Researcher: A histidine on a helix marks this site on NADH-quinone oxidoreductase subunit C from Thermoprotei. The binder is a nanobody, numbered sequentially rather than by an antibody scheme.

Target: MEELGNECSLQPIGPYRYQCIIEKEKIRGLAHRLSAMETTFLLLTATDYPDEKKFELTYVFWNHASKSLIIIKTHVNRDSPQIDTISDLFPGATYSEAEAYDLVGVDFIGNPHIKRGIFAPTDVVEKGIFPLRKDSGV

Starting binder: QVQLQESGGGLVQPGGSLRLSCAASGSVSSINSMGWYRQPPGKQREWVATISSSGRIDYADSVKGRFAISRDNAKNTVYLQMNDLKPEDTAVYYCNATTMYGQSWGQGTQVTVSS

Structure prediction before any mutation:
Amino acid sequence: MEELGNECSLQPIGPYRYQCIIEKEKIRGLAHRLSAMETTFLLLTATDYPDEKKFELTYVFWNHASKSLIIIKTHVNRDSPQIDTISDLFPGATYSEAEAYDLVGVDFIGNPHIKRGIFAPTDVVEKGIFPLRKDSGV
Amino acid sequence: QVQLQESGGGLVQPGGSLRLSCAASGSVSSINSMGWYRQPPGKQREWVATISSSGRIDYADSVKGRFAISRDNAKNTVYLQMNDLKPEDTAVYYCNATTMYGQSWGQGTQVTVSS
């Protein structure tokens, strides 16, 4: 598995597992390069780092040709937590992005399915709480 | 299923222009995005431009300011206007449509930029 162009240099982190950390502004360019390959979106998770005032987004893709996982990490500012959607290029990401929004509060610009209450309980949504933030009290 | 038909390729001198067309048929309501990719001689396929169903447009850095993607929703057709063509734009150009079930590709149209 070689580099994903100039957007990131993949680092092996185990057998058939490669990782790259990118600036959030490069997510669209990287998604376009992955879409030109034989790749499938598997999952997206968001992790809260309140002491560092950031959320870490972890995207996992499967490359069919190399039979390898490609793991892309990026960070968004916790105070302004937004990043462009990839759901138009990888429709499988649609509800992973909606889940990260509903539970953590990362906004995925351009995803038409972003709304509160799909995943979070009604009482939590009514209180304005993102329940998977470490300071949520839930 | 989505079927894609490209047209508009050909031979052009450096600095010239071409307009590519891609007509989509079949399950067109399932399309999340359409775009253009190209495969230069002896190289890997690379992304050129994309237009989403919501109207978002993106370009590869190598073509920004020279190429313009557009869509006619009534005809389910996407166009790529290519201006100020350079020899490095020589490639087979492929239309692509992305749906929740995967991607559909056209057969490709050759663009050759040569004196």

Modeller: That is target His32, held by binder Trp47, Thr50 and Asp58. Every structure and binding effect here comes from computation, not experiment.

Researcher: Binder Thr98, in CDR3, rests against target Leu89 and Pro91. Would Thr98Ile make the complex more or less stable?

Modeller: About equally stable, by prediction, so the starting binder remains the working design. Isoleucine touches the same pair, suggesting that extra hydrophobicity alone adds little.

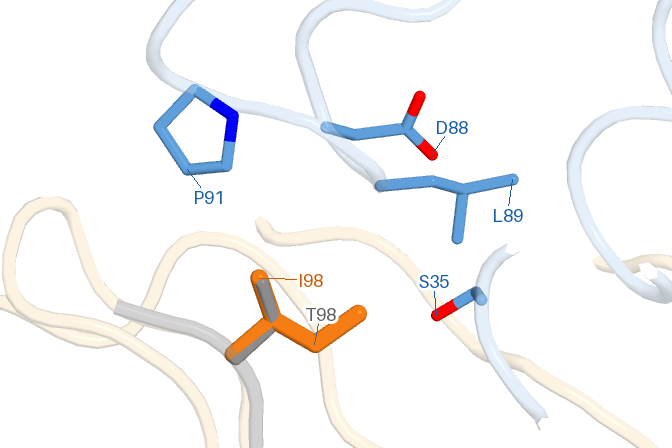
Thr98Ile is shown with target Leu89 and Pro91, with the old side chain gray, the new one orange and target residues blue. Throughout, dashed lines are the polar contacts of just the one model drawn; the text counts only contacts that most of the models share.

Researcher: Binder Ser33, in CDR1, touches target Asp88 and hydrogen-bonds to its backbone. Is the Ser33Arg mutant a better binder?

Modeller: No, it is predicted to be far poorer, with no reliable placement on the target. Arginine could complement the aspartate's charge, but probably lacks room.

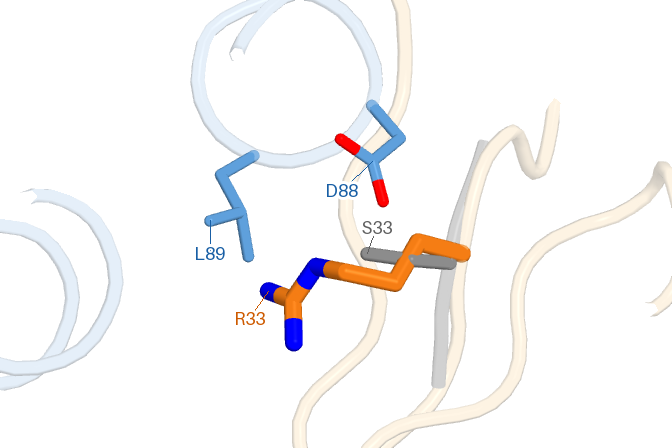
Ser33Arg is shown with target Asp88 and Leu89.

Researcher: Is Ser33Phe, at that same backbone contact, likely to harm binding?

Modeller: Yes, severely, and the prediction finds no dependable binding arrangement. The ring cannot replace serine's hydroxyl and may crowd the target loop.

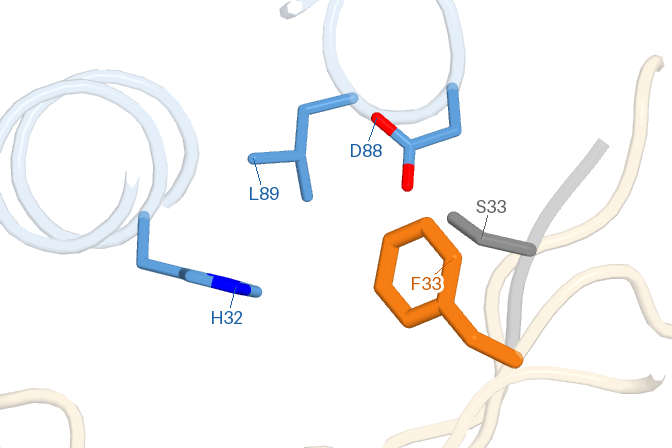
Ser33Phe appears with target His32, Asp88 and Leu89.

Researcher: Binder Arg56, in CDR2, forms a salt bridge with target Asp84 and lies against the like-charged target Arg28. How would Arg56Thr change the interaction?

Modeller: It is predicted to weaken it greatly, leaving the binder's position uncertain. This working design may need the salt bridge, or simply a longer side chain.

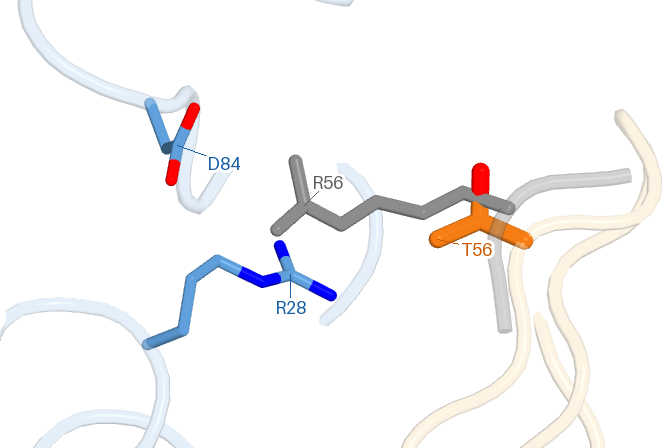
Arg56Thr is shown with target Arg28 and Asp84.

Researcher: Binder Asp58, also in CDR2, makes a salt bridge with target Arg28 and touches His32. Is Asp58Gly worse at binding?

Modeller: Yes, far worse in the prediction, with no trustworthy complex. Glycine removes the charge pairing and may also loosen the backbone.

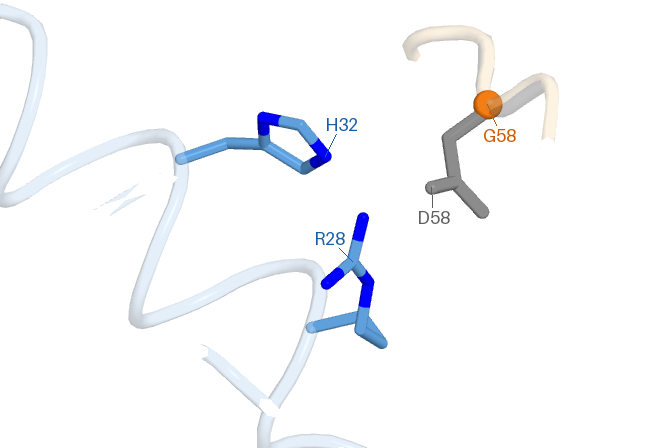
Asp58Gly is laid onto the earlier design's pose beside target Arg28 and His32.

Researcher: Tell me what Asp58Ile, replacing the same salt bridge, does to affinity.

Modeller: It sharply lowers predicted affinity, again without a clear placement. Hydrophobic bulk apparently cannot substitute for the carboxylate.

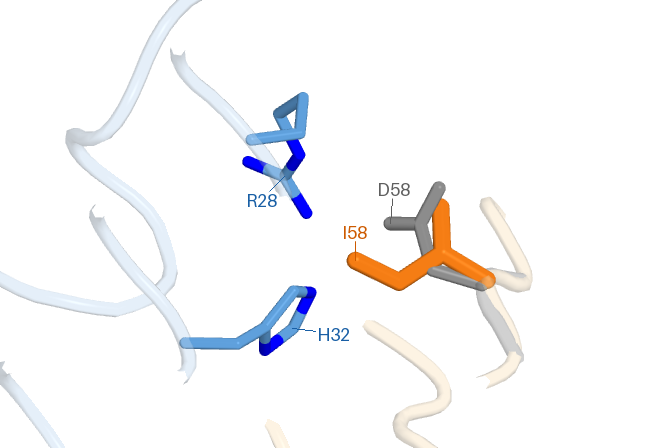
Asp58Ile is laid onto the earlier design's pose beside target Arg28 and His32.

Researcher: Arg56Asp reverses the binder's charge beside target Arg28 and Asp84. Would the complex be more or less stable?

Modeller: Much less stable, as modelled, and its geometry is uncertain. Aspartate might attract Arg28, but it is short and could repel Asp84.

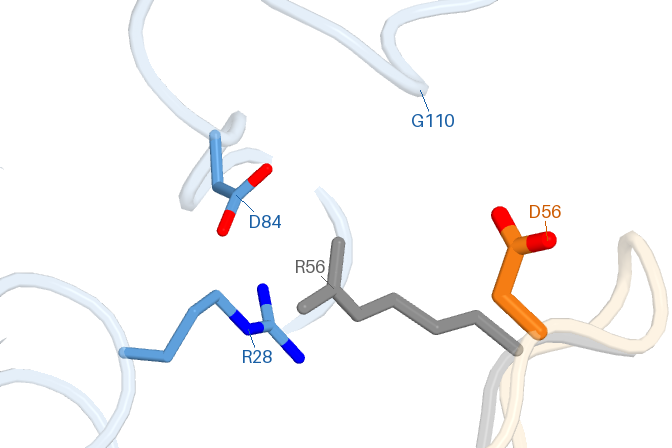
Arg56Asp appears with target Arg28, Asp84 and Gly110.

Researcher: Back to binder Thr98, against target Leu89 and Pro91. Does Thr98Arg make a better binder?

Modeller: Yes, it is predicted to bind better and becomes the working design. Arginine keeps those contacts, reaches target Ser35 and hydrogen-bonds to the backbones of Ser35 and Leu89. Its reach may outweigh losses elsewhere, including binder Gln103's bond to Ser35.

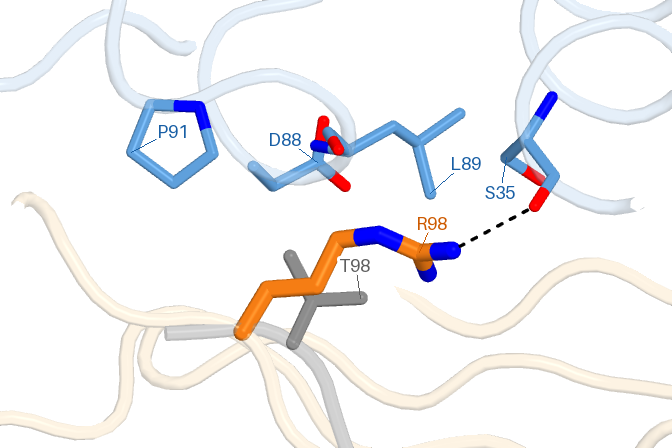
Thr98Arg is shown with target Ser35, Leu89 and Pro91.

Researcher: Is Ser33Thr likely to be harmful, given serine's bond to the target Asp88 backbone?

Modeller: No, it is predicted to help, and joins Arg98 in the working design. Threonine keeps the bond while the binder shifts. Binder Gln44 meets target Glu3, binder Trp105 meets target Ala36, and binder Arg56 now pairs with target Asp88, though some contacts with target His32 go. The added methyl may favor this seating while preserving the hydroxyl.

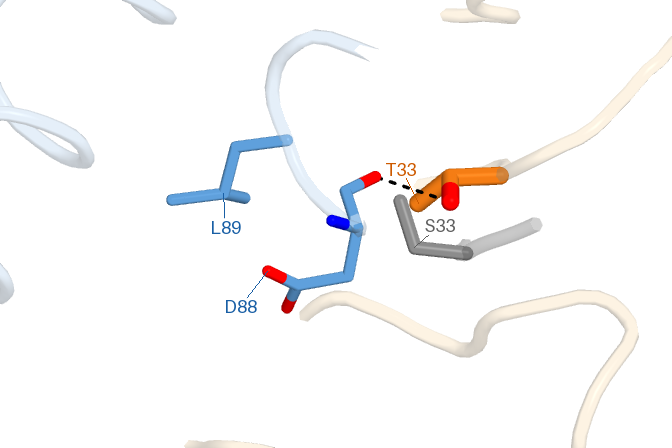
Ser33Thr appears with target Asp88 and Leu89.

Researcher: With binder Arg56 bridging to target Asp88 and still near Arg28, how would Arg56Gln change the interaction?

Modeller: Little change is expected, so Arg56 stays. Glutamine rests against Asp88, while binder Arg98 gains contacts with target Thr39 and Phe90. Losing both an attraction and a repulsion may roughly balance.

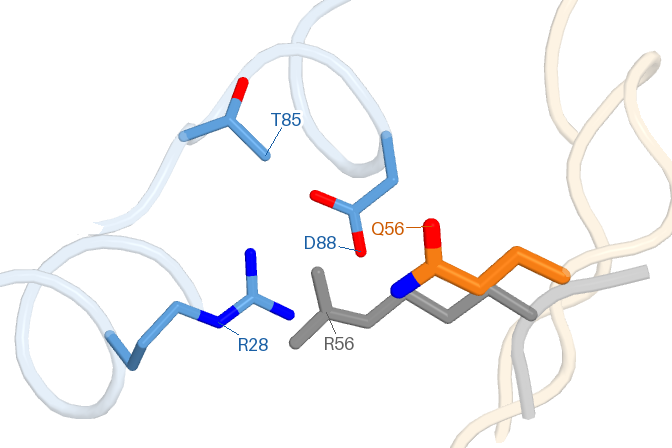
Arg56Gln is shown with target Arg28, Thr85 and Asp88.

Researcher: Binder Arg98 now touches target Ser35 and Pro91, bonding to the Ser35 backbone. Is Arg98Ile worse at binding?

Modeller: No, it is computed to be equivalent, and Arg98 stays. Isoleucine contacts target Leu89 and Pro91, while binder Trp47 and Thr50 regain contacts with target His32. These may offset the lost backbone bond.

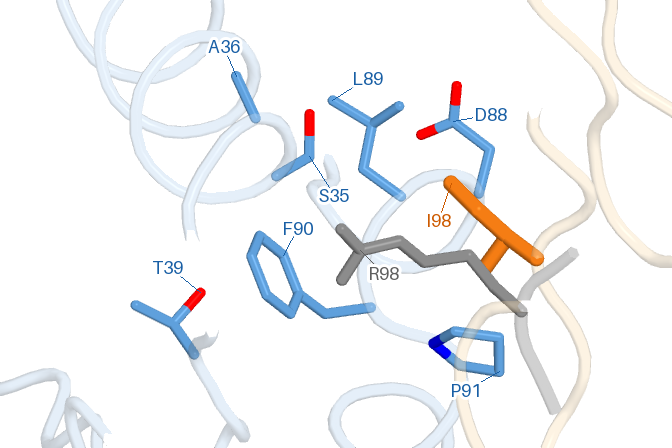
Arg98Ile appears with target Ser35, Leu89 and Pro91.

Researcher: Tell me what Arg56Lys does to affinity, at the salt bridge to target Asp88.

Modeller: It leaves predicted affinity about unchanged and is not kept. Lysine preserves both the bridge and the like charge near target Arg28, probably striking a similar balance.

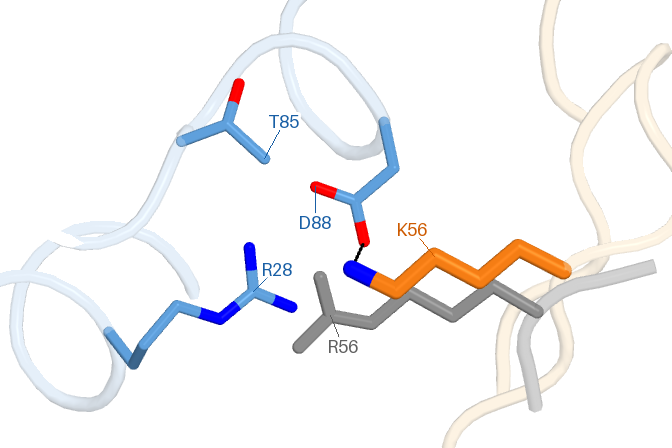
Arg56Lys is shown with target Arg28, Thr85 and Asp88.

Researcher: Binder Asp58 still pairs with target Arg28, but now sits near the negative target Asp88. Would Asp58Leu make the complex more or less stable?

Modeller: Far less stable, by prediction, with no convincing bound arrangement. Losing the salt bridge seems to cost more than any relief from repulsion.

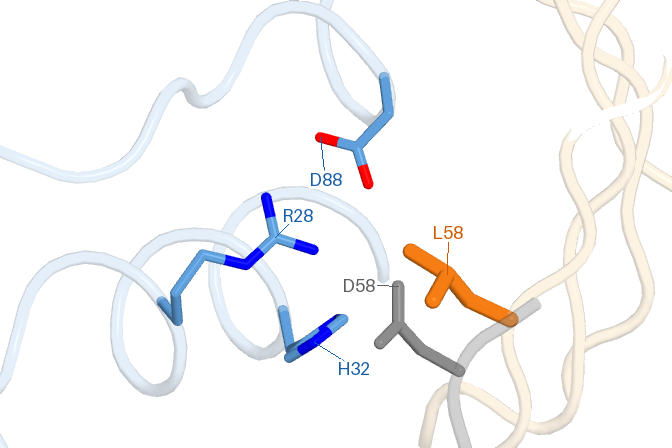
Asp58Leu appears with target Arg28, His32 and Asp88.

Researcher: Does Arg56His, replacing the arginine paired with target Asp88, give a better binder?

Modeller: No, they are predicted to be on par, so arginine remains. Histidine only grazes Asp88, suggesting that this salt bridge is dispensable.

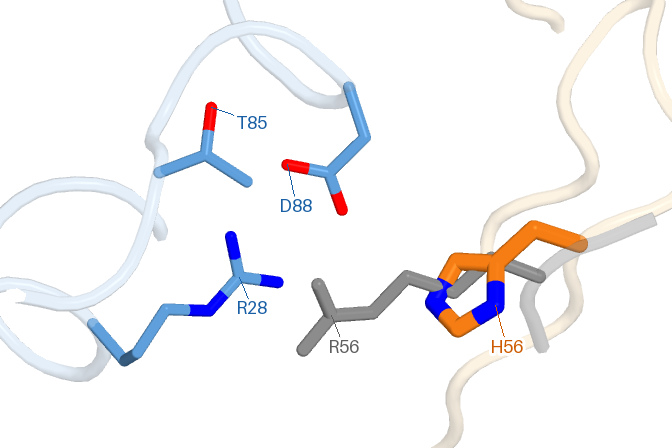
Arg56His is shown with target Arg28, Thr85 and Asp88.

Researcher: Is Arg98Lys likely to hurt, given arginine's contacts with target Ser35 and Pro91?

Modeller: No, it is predicted to improve binding and enters the working design. Lysine lies against target Leu89 and Pro91, and binder Gln103 recovers its bond to the Ser35 backbone. The contact with target Glu3 and the bridge to target Asp88 disappear. Lysine's slimmer tip may leave room for Gln103, since packing alone does not explain the gain: isoleucine touches the same pair.

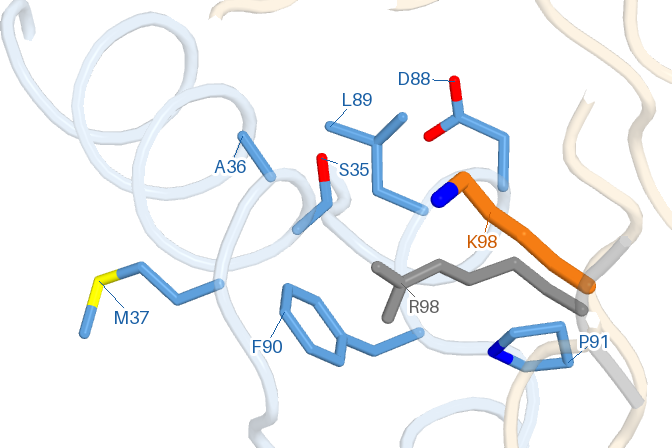
Arg98Lys appears with target Ser35, Leu89 and Pro91.

Researcher: Binder Arg56 now leans on target Arg28. How would Arg56Tyr change the interaction?

Modeller: It likely wouldn't change modelled binding, and it is not adopted. Tyrosine touches target Asp88, and binder Asp58 gains a hydrogen bond to target His32. Position 56 seems tolerant in this setting.

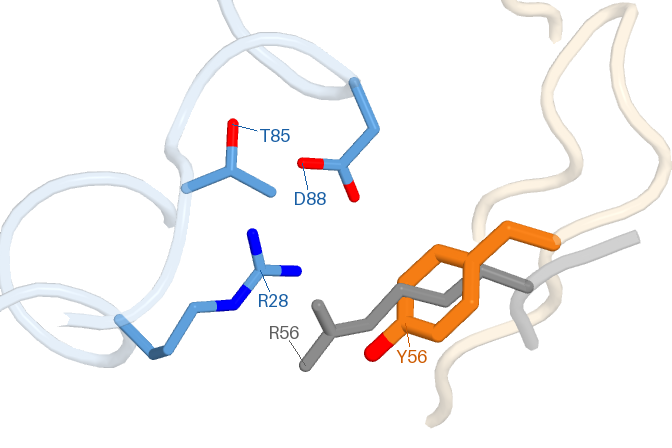
Arg56Tyr is shown with target Arg28, Thr85 and Asp88.

Researcher: Binder Thr33 hydrogen-bonds to the target Asp88 backbone. Is the Thr33Tyr mutant worse at binding?

Modeller: Yes, it is predicted to be far worse and cannot be placed reliably. Tyrosine's hydroxyl sits beyond a large ring, probably too far out to make that bond.

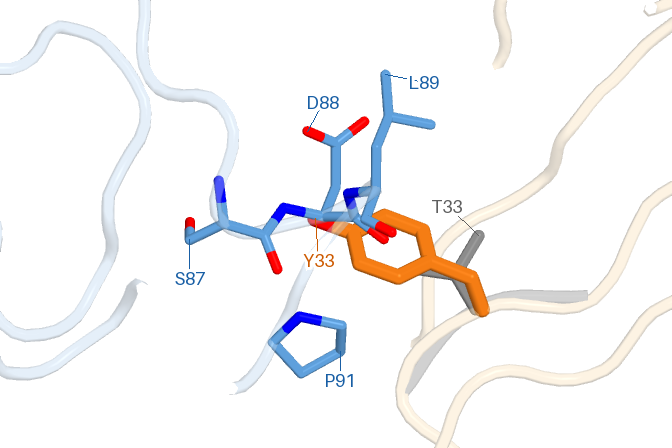
Thr33Tyr is laid onto the earlier design's pose beside target Ser87, Asp88, Leu89 and Pro91.

Researcher: Which design comes out best overall?

Modeller: The one carrying Ser33Thr and Thr98Lys. It is predicted to bind far better than the start, with a confidently modelled interface.

Final binder: QVQLQESGGGLVQPGGSLRLSCAASGSVSSINTMGWYRQPPGKQREWVATISSSGRIDYADSVKGRFAISRDNAKNTVYLQMNDLKPEDTAVYYCNAKTMYGQSWGQGTQVTVSS

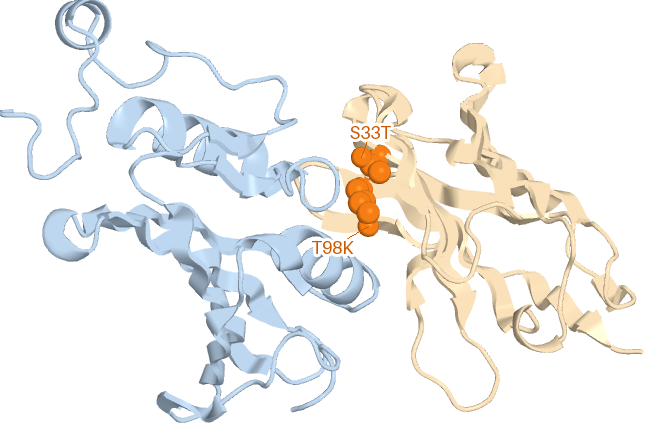
The final complex shows the target in pale blue and the binder in pale orange, with side chains changed from the start as orange spheres.

Researcher: What does this target want from a binder?

Modeller: The predictions favor a small hydroxyl side chain at binder position 33, preferably threonine, for the target Asp88 backbone. They favor aspartate at 58 opposite target Arg28, and lysine at 98 along target Leu89 and Pro91. Around these, binder Tyr37, Arg45, Trp47, Gln103 and Trp105 hold the target helix at His32, Ser35 and Ala36, though no swap tests them.

Binder position 56 accepts glutamine, lysine, histidine or tyrosine once the binder has shifted. Threonine and aspartate fare badly there in the starting design, so either length or context could matter. Above all, the predictions argue against bulky side chains at 33 and against giving up the carboxylate at 58.